# Side-chain replacements in a nanobody against a HicB-like antitoxin

The target was the HicB-like antitoxin domain-containing protein of a toxin-antitoxin system from Anaerostipes caccae.

Target sequence: MMKQKMAYPIVLKRTDDGYYVSIPDFDTGTQGETIADAMEMARDAIGLIGTDMEDEGKELPEPNTISPEIVPGDIVTLVDVDFLEYRKK

Starting nanobody, numbered sequentially along the chain: QVQLVESGGGVVQTGDSLMLSCTVSGHTSSIYLMGWFRQTPRKQREFVAAIHTRHGRTIYGNSVKGRFTVSRDNAKNMVYLRMNSLKPEDTAVYFCAVTTKRSGLSVDADKYDYWGQGTQVTVSS

A model of the two together, with the target as the first chain:
Amino acid sequence: MMKQKMAYPIVLKRTDDGYYVSIPDFDTGTQGETIADAMEMARDAIGLIGTDMEDEGKELPEPNTISPEIVPGDIVTLVDVDFLEYRKK
Amino acid sequence: QVQLVESGGGVVQTGDSLMLSCTVSGHTSSIYLMGWFRQTPRKQREFVAAIHTRHGRTIYGNSVKGRFTVSRDNAKNMVYLRMNSLKPEDTAVYFCAVTTKRSGLSVDADKYDYWGQGTQVTVSS
């Protein structure tokens, strides 16, 4: 059964021209120009990976709320991803 | 194995357009993401653009957003980078790269498994 919604932690790291976004549960990263843009790019990345995994019969990772790579100034937040809504895109 | 060959580099002037091509051969069915990076002599490789093979989603580096377009021709197994409004700062060796990992829209060079040899783009004033 396809999971509809999951929430995953992300770490936003400020860069010279925006934010790098670490997505630890998927061992990947993305980027955005603003905090809001970075969060949306993270949702998109998670949606892409998750739908690819489910299409190949693999289970999504369970969210991990701990990240060992956080330094002062980093922003830690959660993003929810609706995988059913993502597939409609 | 996957092999990548870039073409289309050259010398152009500020404001010009140029299109890079990358021919992808070998076990292409396992590729999730195709991208472009660039390198100048004293800097680490900089992410430029990428396109997801199955969903067609794209992501762009902030310095090129609005000026560059990545696209793909599935029938020819090619990926393209159209570069408009070129600036001297765009001067670099441009590398085509792909990954066989489920990385979403990764900007991280270490997530890309296969790399071309690069093509030089030089933008003069």

All structures and binding effects described here were predicted by computation, not measured in a laboratory.

## Y32N and G104R

The first candidate, Y32N with G104R, ranked lower than its parent, the starting nanobody. In CDR1, Y32 had packed against target D52 and hydrogen-bonded to target E56. In CDR3, G104 had grazed the target's helical A45, L48 and I49. No reliable pose emerged. Asparagine may have been too short, or arginine too bulky.

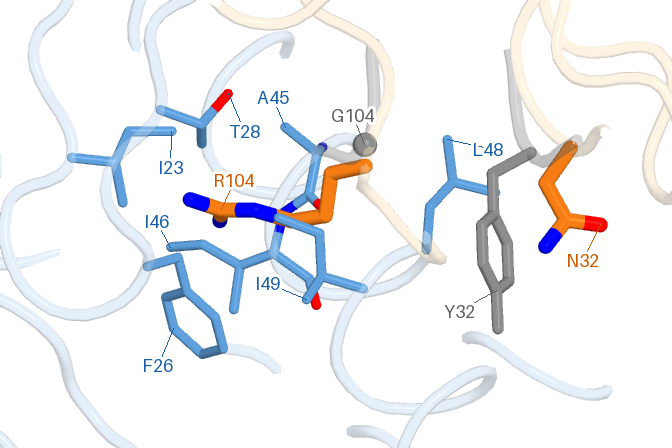
G104R and Y32N on the parent's pose near target A45, L48 and I49, with old side chains gray, new ones orange and target residues blue. Dashes in these pictures mark polar contacts in a single prediction; the discussion ignores those that don't recur across predictions.

## L105V and D108N

Pairing L105V with D108N in CDR3 was predicted to be deleterious. L105 had rested on target L48, while D108 had packed against and hydrogen-bonded to target Y20. The candidate could not be placed confidently. Valine shortened the hydrophobic reach, and asparagine, being uncharged, may have accepted the tyrosine's hydrogen bond less well.

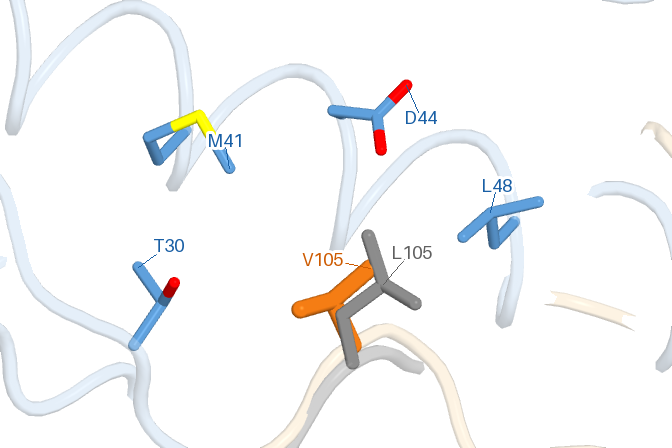
L105V near target T30, M41, D44 and L48.

## R57I and K111S

R57I with K111S was expected to reduce affinity greatly. R57, in CDR2, had formed a salt bridge with target D44 and leaned on target L48. K111, in CDR3, had formed one with target D27 and bonded to its backbone. The pose became uncertain, plausibly because neither new side chain could complement these acidic residues.

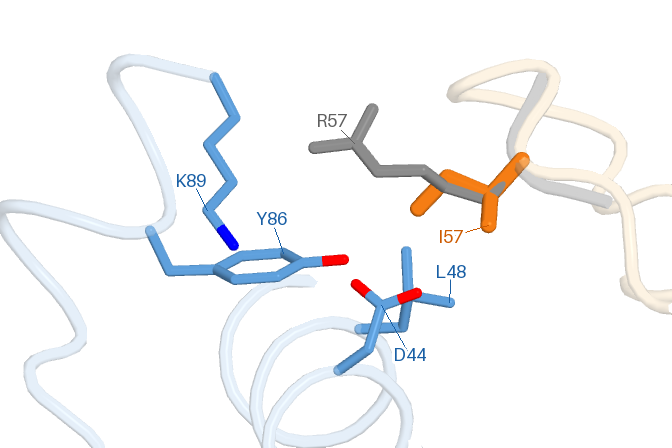
R57I laid onto the parent's pose near target D44, L48, Y86 and K89.

## V107P and D108G

The candidate carrying V107P and D108G ranked lower. V107 had packed on Y20, T30 and Q31 in the target's strands, making a backbone-to-backbone hydrogen bond with target G29. Proline has no amide hydrogen for such pairing, and glycine left no side chain to meet target Y20. Either could explain the lack of a dependable pose.

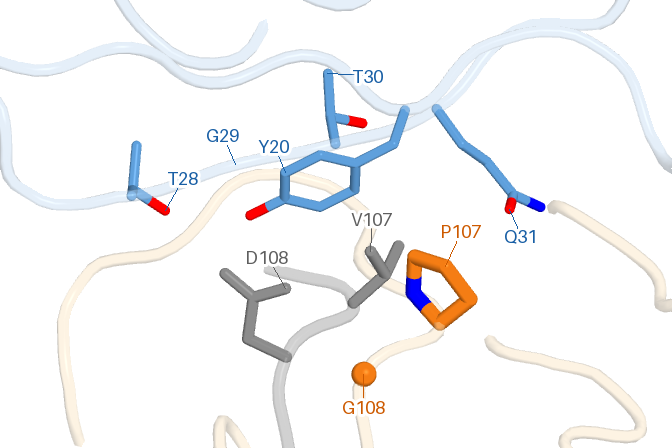
V107P and D108G beside target Y20, G29, T30 and Q31.

## Y32F and R57L

Together, Y32F and R57L were predicted to be very harmful. Phenylalanine kept the ring but lacked the hydroxyl suited to bonding with target E56. Leucine might have packed on target L48, but could not reproduce the salt bridge to target D44. No convincing complex was modelled, suggesting that nonpolar contact alone was insufficient at one or both positions.

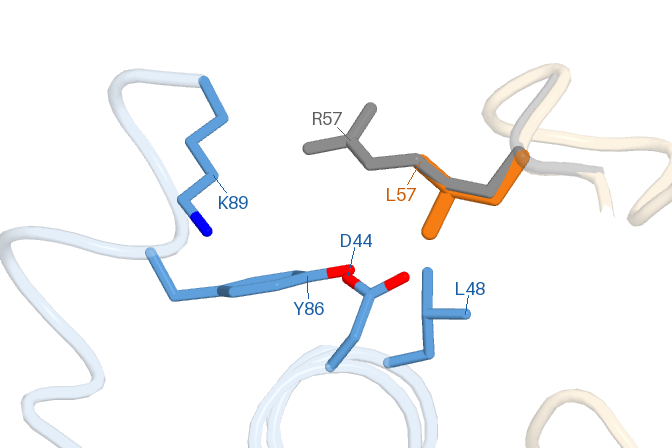
R57L on the parent's pose beside target D44, L48, Y86 and K89.

## G104K and D108N

G104K combined with D108N ranked far lower. Lysine put a long, charged chain where glycine had lain close to the nonpolar face of the target helix, and asparagine again removed the charge beside target Y20. With no trustworthy pose, crowding and a weakened hydrogen bond both remained possible causes.

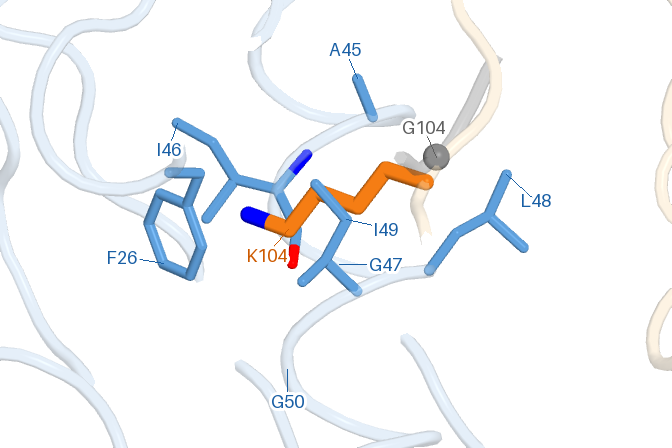
G104K laid onto the parent's pose near target A45, L48 and I49.

## S106H and V107L

S106H and V107L, both in CDR3, were expected to reduce affinity. S106 had only brushed target T28 and G29, next to the backbone pairing made by V107. The binding mode was unresolved. Histidine may have crowded the strand, while leucine lacked the beta branching that favors an extended backbone.

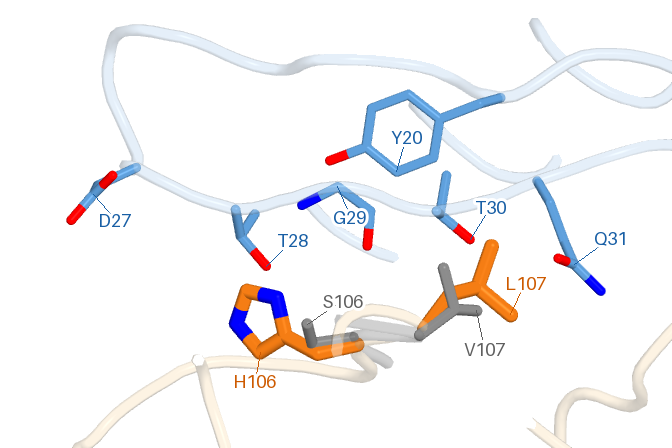
V107L and S106H on the parent's pose along target Y20 and T28 to Q31.

## T53S and S103T

The candidate with T53S and S103T ranked higher and became the parent. Position 53, in CDR2, had no stable target contact either way, and T103, in CDR3, kept serine's backbone hydrogen bond to target T28. Elsewhere, binder Y32 switched its hydrogen bond from target E56 to D52, and binder R54 lost its salt bridge to E56. Binder R57 left target L48 and bonded to Y86, while framework N62 gained a bond to the backbone of target G32. Threonine may have steadied CDR3, but the contacts gave no clear explanation.

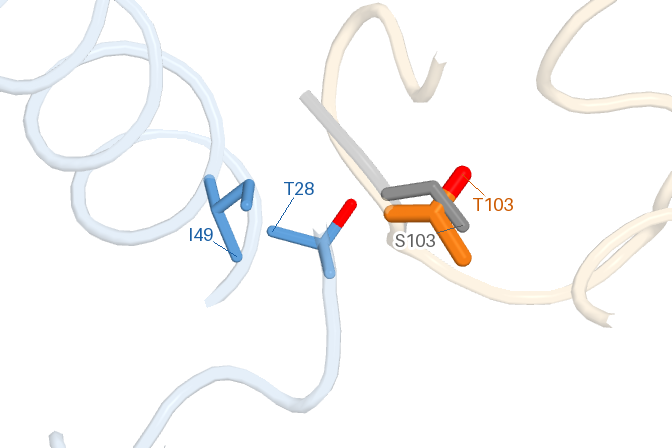
S103T beside target T28 and I49.

## R57Q and G104D

R57Q with G104D was predicted to be strongly deleterious. In the parent, R57 had reached both D44 and Y86 of the target. Glutamine was shorter and could form no salt bridge, while aspartate placed a charge beside the target's hydrophobic L48 and I49. Either may have cost the candidate a well-defined pose.

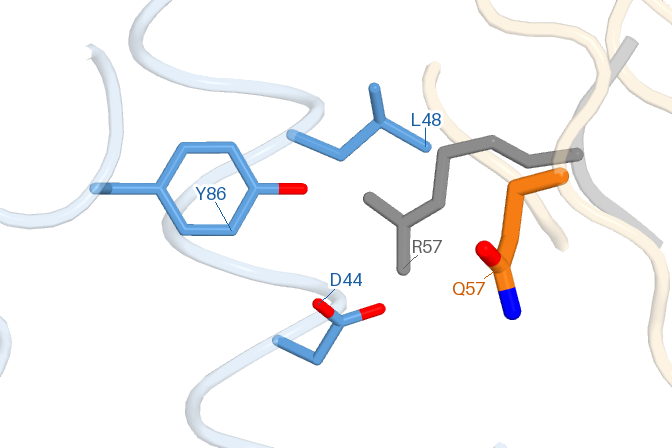
R57Q laid onto the parent's pose near target D44, L48 and Y86.

## R102P and L105T

R102P and L105T were jointly expected to enhance affinity, and both were carried forward. In CDR3, R102 had formed a salt bridge with target E56 but sat close to the like charge of target K58. Proline gave up both interactions and still packed on target D52 and M53. T105 only skimmed target L48 and its surroundings.

Binder Y32 returned its hydrogen bond to target E56, and binder R54 and H55 lost their polar links to target D52. Relief of repulsion or a stiffer loop may have outweighed these losses.

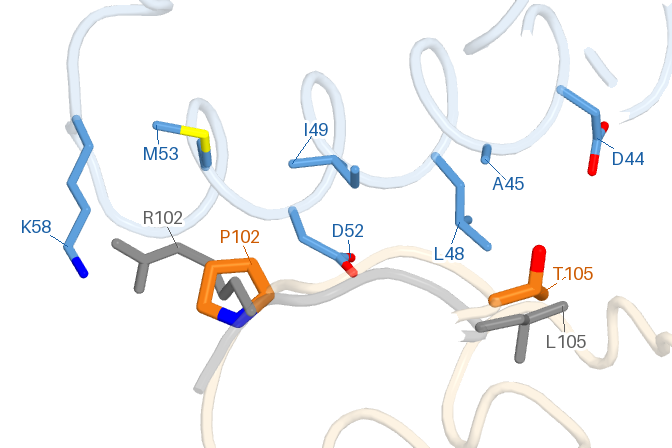
R102P and L105T near target L48, D52, M53 and K58.

## V107I and D108E

Although conservative, V107I with D108E ranked lower. I107 preserved valine's contacts. E108 kept aspartate's hydrogen bonds to target Y20 and the G29 backbone, but its packing moved from Y20 to target T28 and G29. Binder R57 lost its bond to target Y86, while binder N62 gained one to target D17. The longer acid may have fitted less snugly.

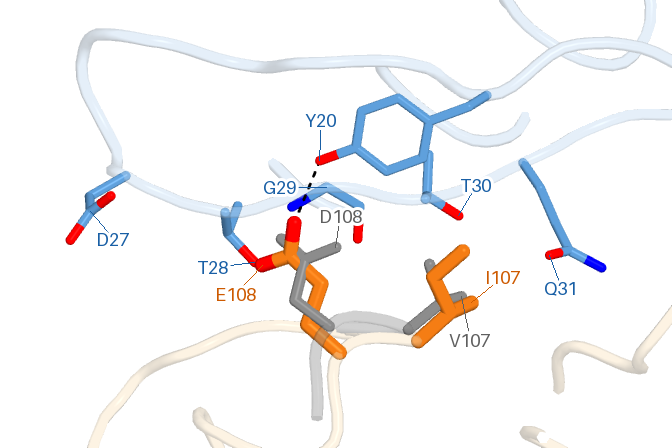
V107I and D108E beside target Y20 and T28 to Q31.

## Y32S and T105E

Y32S plus T105E was expected to reduce affinity sharply. Serine lost tyrosine's contacts with target D52 and E56. E105 packed on target L48 but brought its negative charge close to target D44, a likely repulsion. Binder T103 also lost its backbone bond to target T28, although binder R54 regained a salt bridge with target D52.

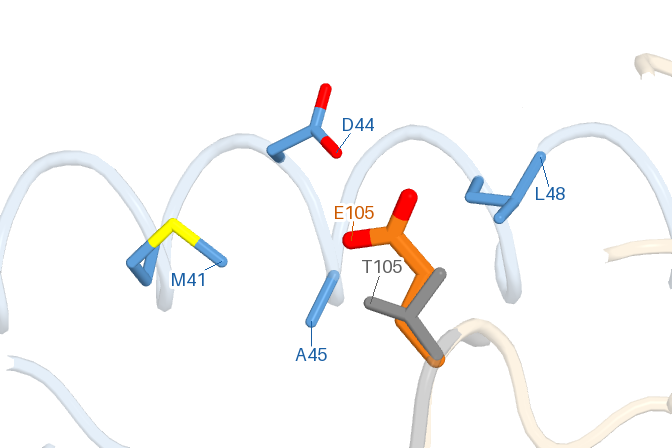
T105E near target M41, D44, A45 and L48.

## L33E and K101R

L33E and K101R were predicted to be beneficial as a pair, giving the next parent. Neither original residue had touched the target consistently. R101, in CDR3, now formed a salt bridge with target D27 and bonded to its backbone. E33, in CDR1, sat near the like charge of target D52, so arginine seemed the likelier contributor, though it was never tested alone. Binder P102 shifted from target M53 to I49, and binder S106 bonded to the backbone of target G29.

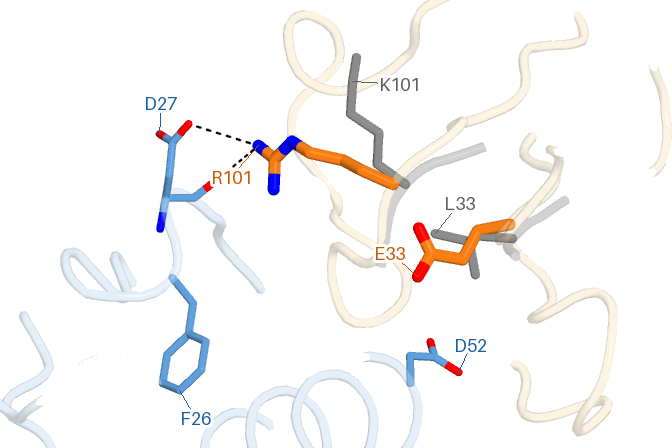
K101R and L33E near target F26, D27 and D52.

## T105L and V107I

T105L with V107I was predicted to be helpful, and both replacements were kept. The restored leucine packed on target L48, which threonine had scarcely reached, and isoleucine retained valine's strand contacts. Better hydrophobic packing plausibly offset the loss of binder H55's contact with target L48 and of the bonds from binder N62 and S106 to the target backbone. The result also cast suspicion on D108E in the earlier V107I pairing, although the parents differed.

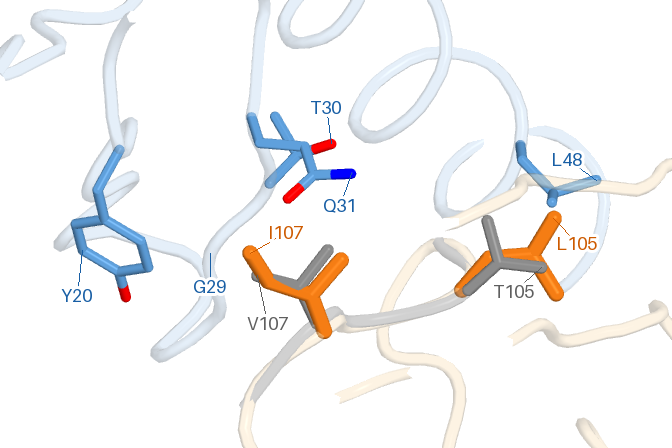
V107I and T105L beside target Y20, T30, Q31 and L48.

## R57M and R101Y

The combination of R57M and R101Y ranked far below the parent. R57 had packed on target L48, Y86 and K89, bonding to Y86 and the K89 backbone. R101 had held target D27 by a salt bridge and bonded to the F26 and D27 backbones. No credible pose was found, perhaps because neither methionine nor tyrosine could match arginine's charge and hydrogen-bond donors.

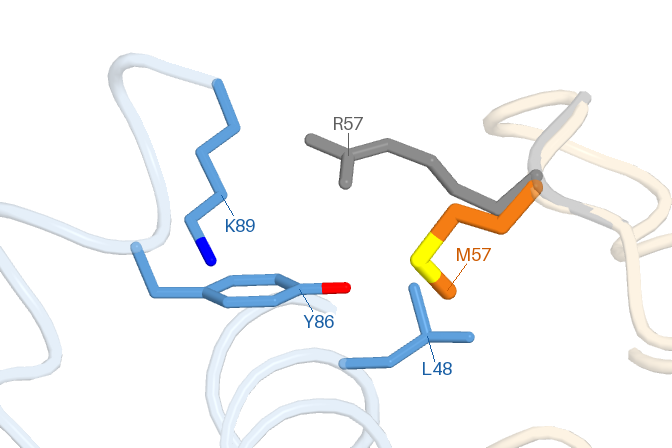
R57M on the parent's pose beside target L48, Y86 and K89.

## R54K and G104D

R54K with G104D was predicted to be severely deleterious. R54, in CDR2, had formed a salt bridge with target D55, and lysine kept the charge needed for it. The unsettled pose therefore more plausibly reflected aspartate pressing on target A45, L48 and I49, although lysine's different geometry could have contributed.

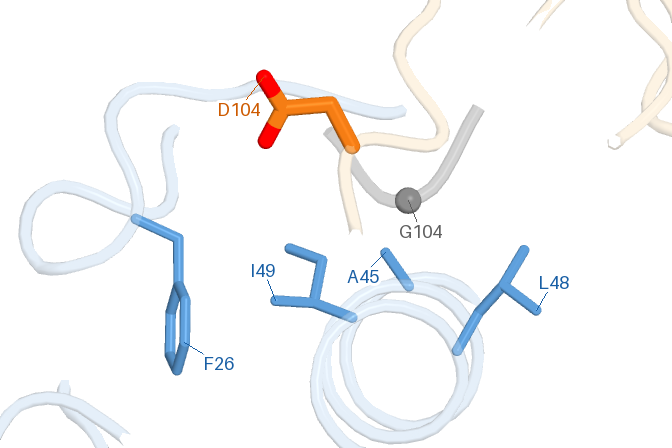
G104D laid onto the parent's pose near target F26, A45, L48 and I49.

## What the predictions favored

The best design was the T105L and V107I candidate. It ranked far higher than the start and had a confidently predicted interface. Its net replacements were L33E, T53S, K101R, R102P, S103T and V107I.

Final sequence: QVQLVESGGGVVQTGDSLMLSCTVSGHTSSIYEMGWFRQTPRKQREFVAAIHSRHGRTIYGNSVKGRFTVSRDNAKNMVYLRMNSLKPEDTAVYFCAVTTRPTGLSIDADKYDYWGQGTQVTVSS

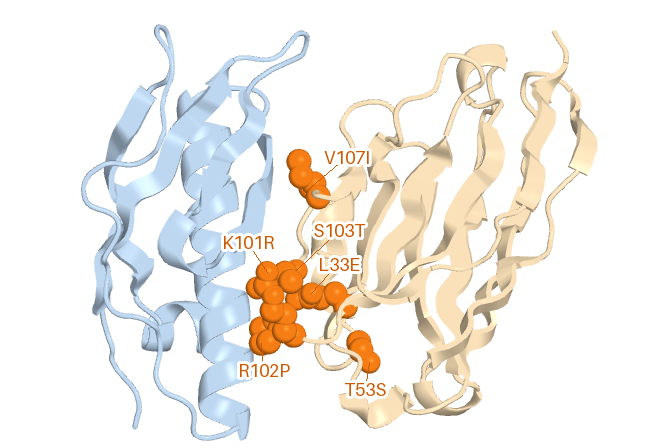
The whole final complex, with the target pale blue, the binder pale orange and side chains that differ from the start as orange spheres.

Along the target's strands, the predictions favored backbone hydrogen bonds from binder positions 60, 103 and 107 to Q31, T28 and G29. They also favored a beta-branched hydrophobic residue at 107, aspartate at 108 against target Y20, and binder R101 and K111 around target D27.

On the helical side, they favored hydrophobic contacts from binder I59, P102 and L105 to target M41, I49 and L48, respectively. The acidic D52, D55 and E56 of the target were met by polar partners, namely binder Y32, H52, R54 and H55. Arginine was preferred at binder position 57, where it could both pack and donate hydrogen bonds.

The replacements to avoid appeared to be large or charged residues in place of binder G104, an acid at 105 near target D44, proline or leucine at 107, and loss of Y32, R57 or D108. Because every candidate carried paired replacements, each of these single-position preferences remained an inference.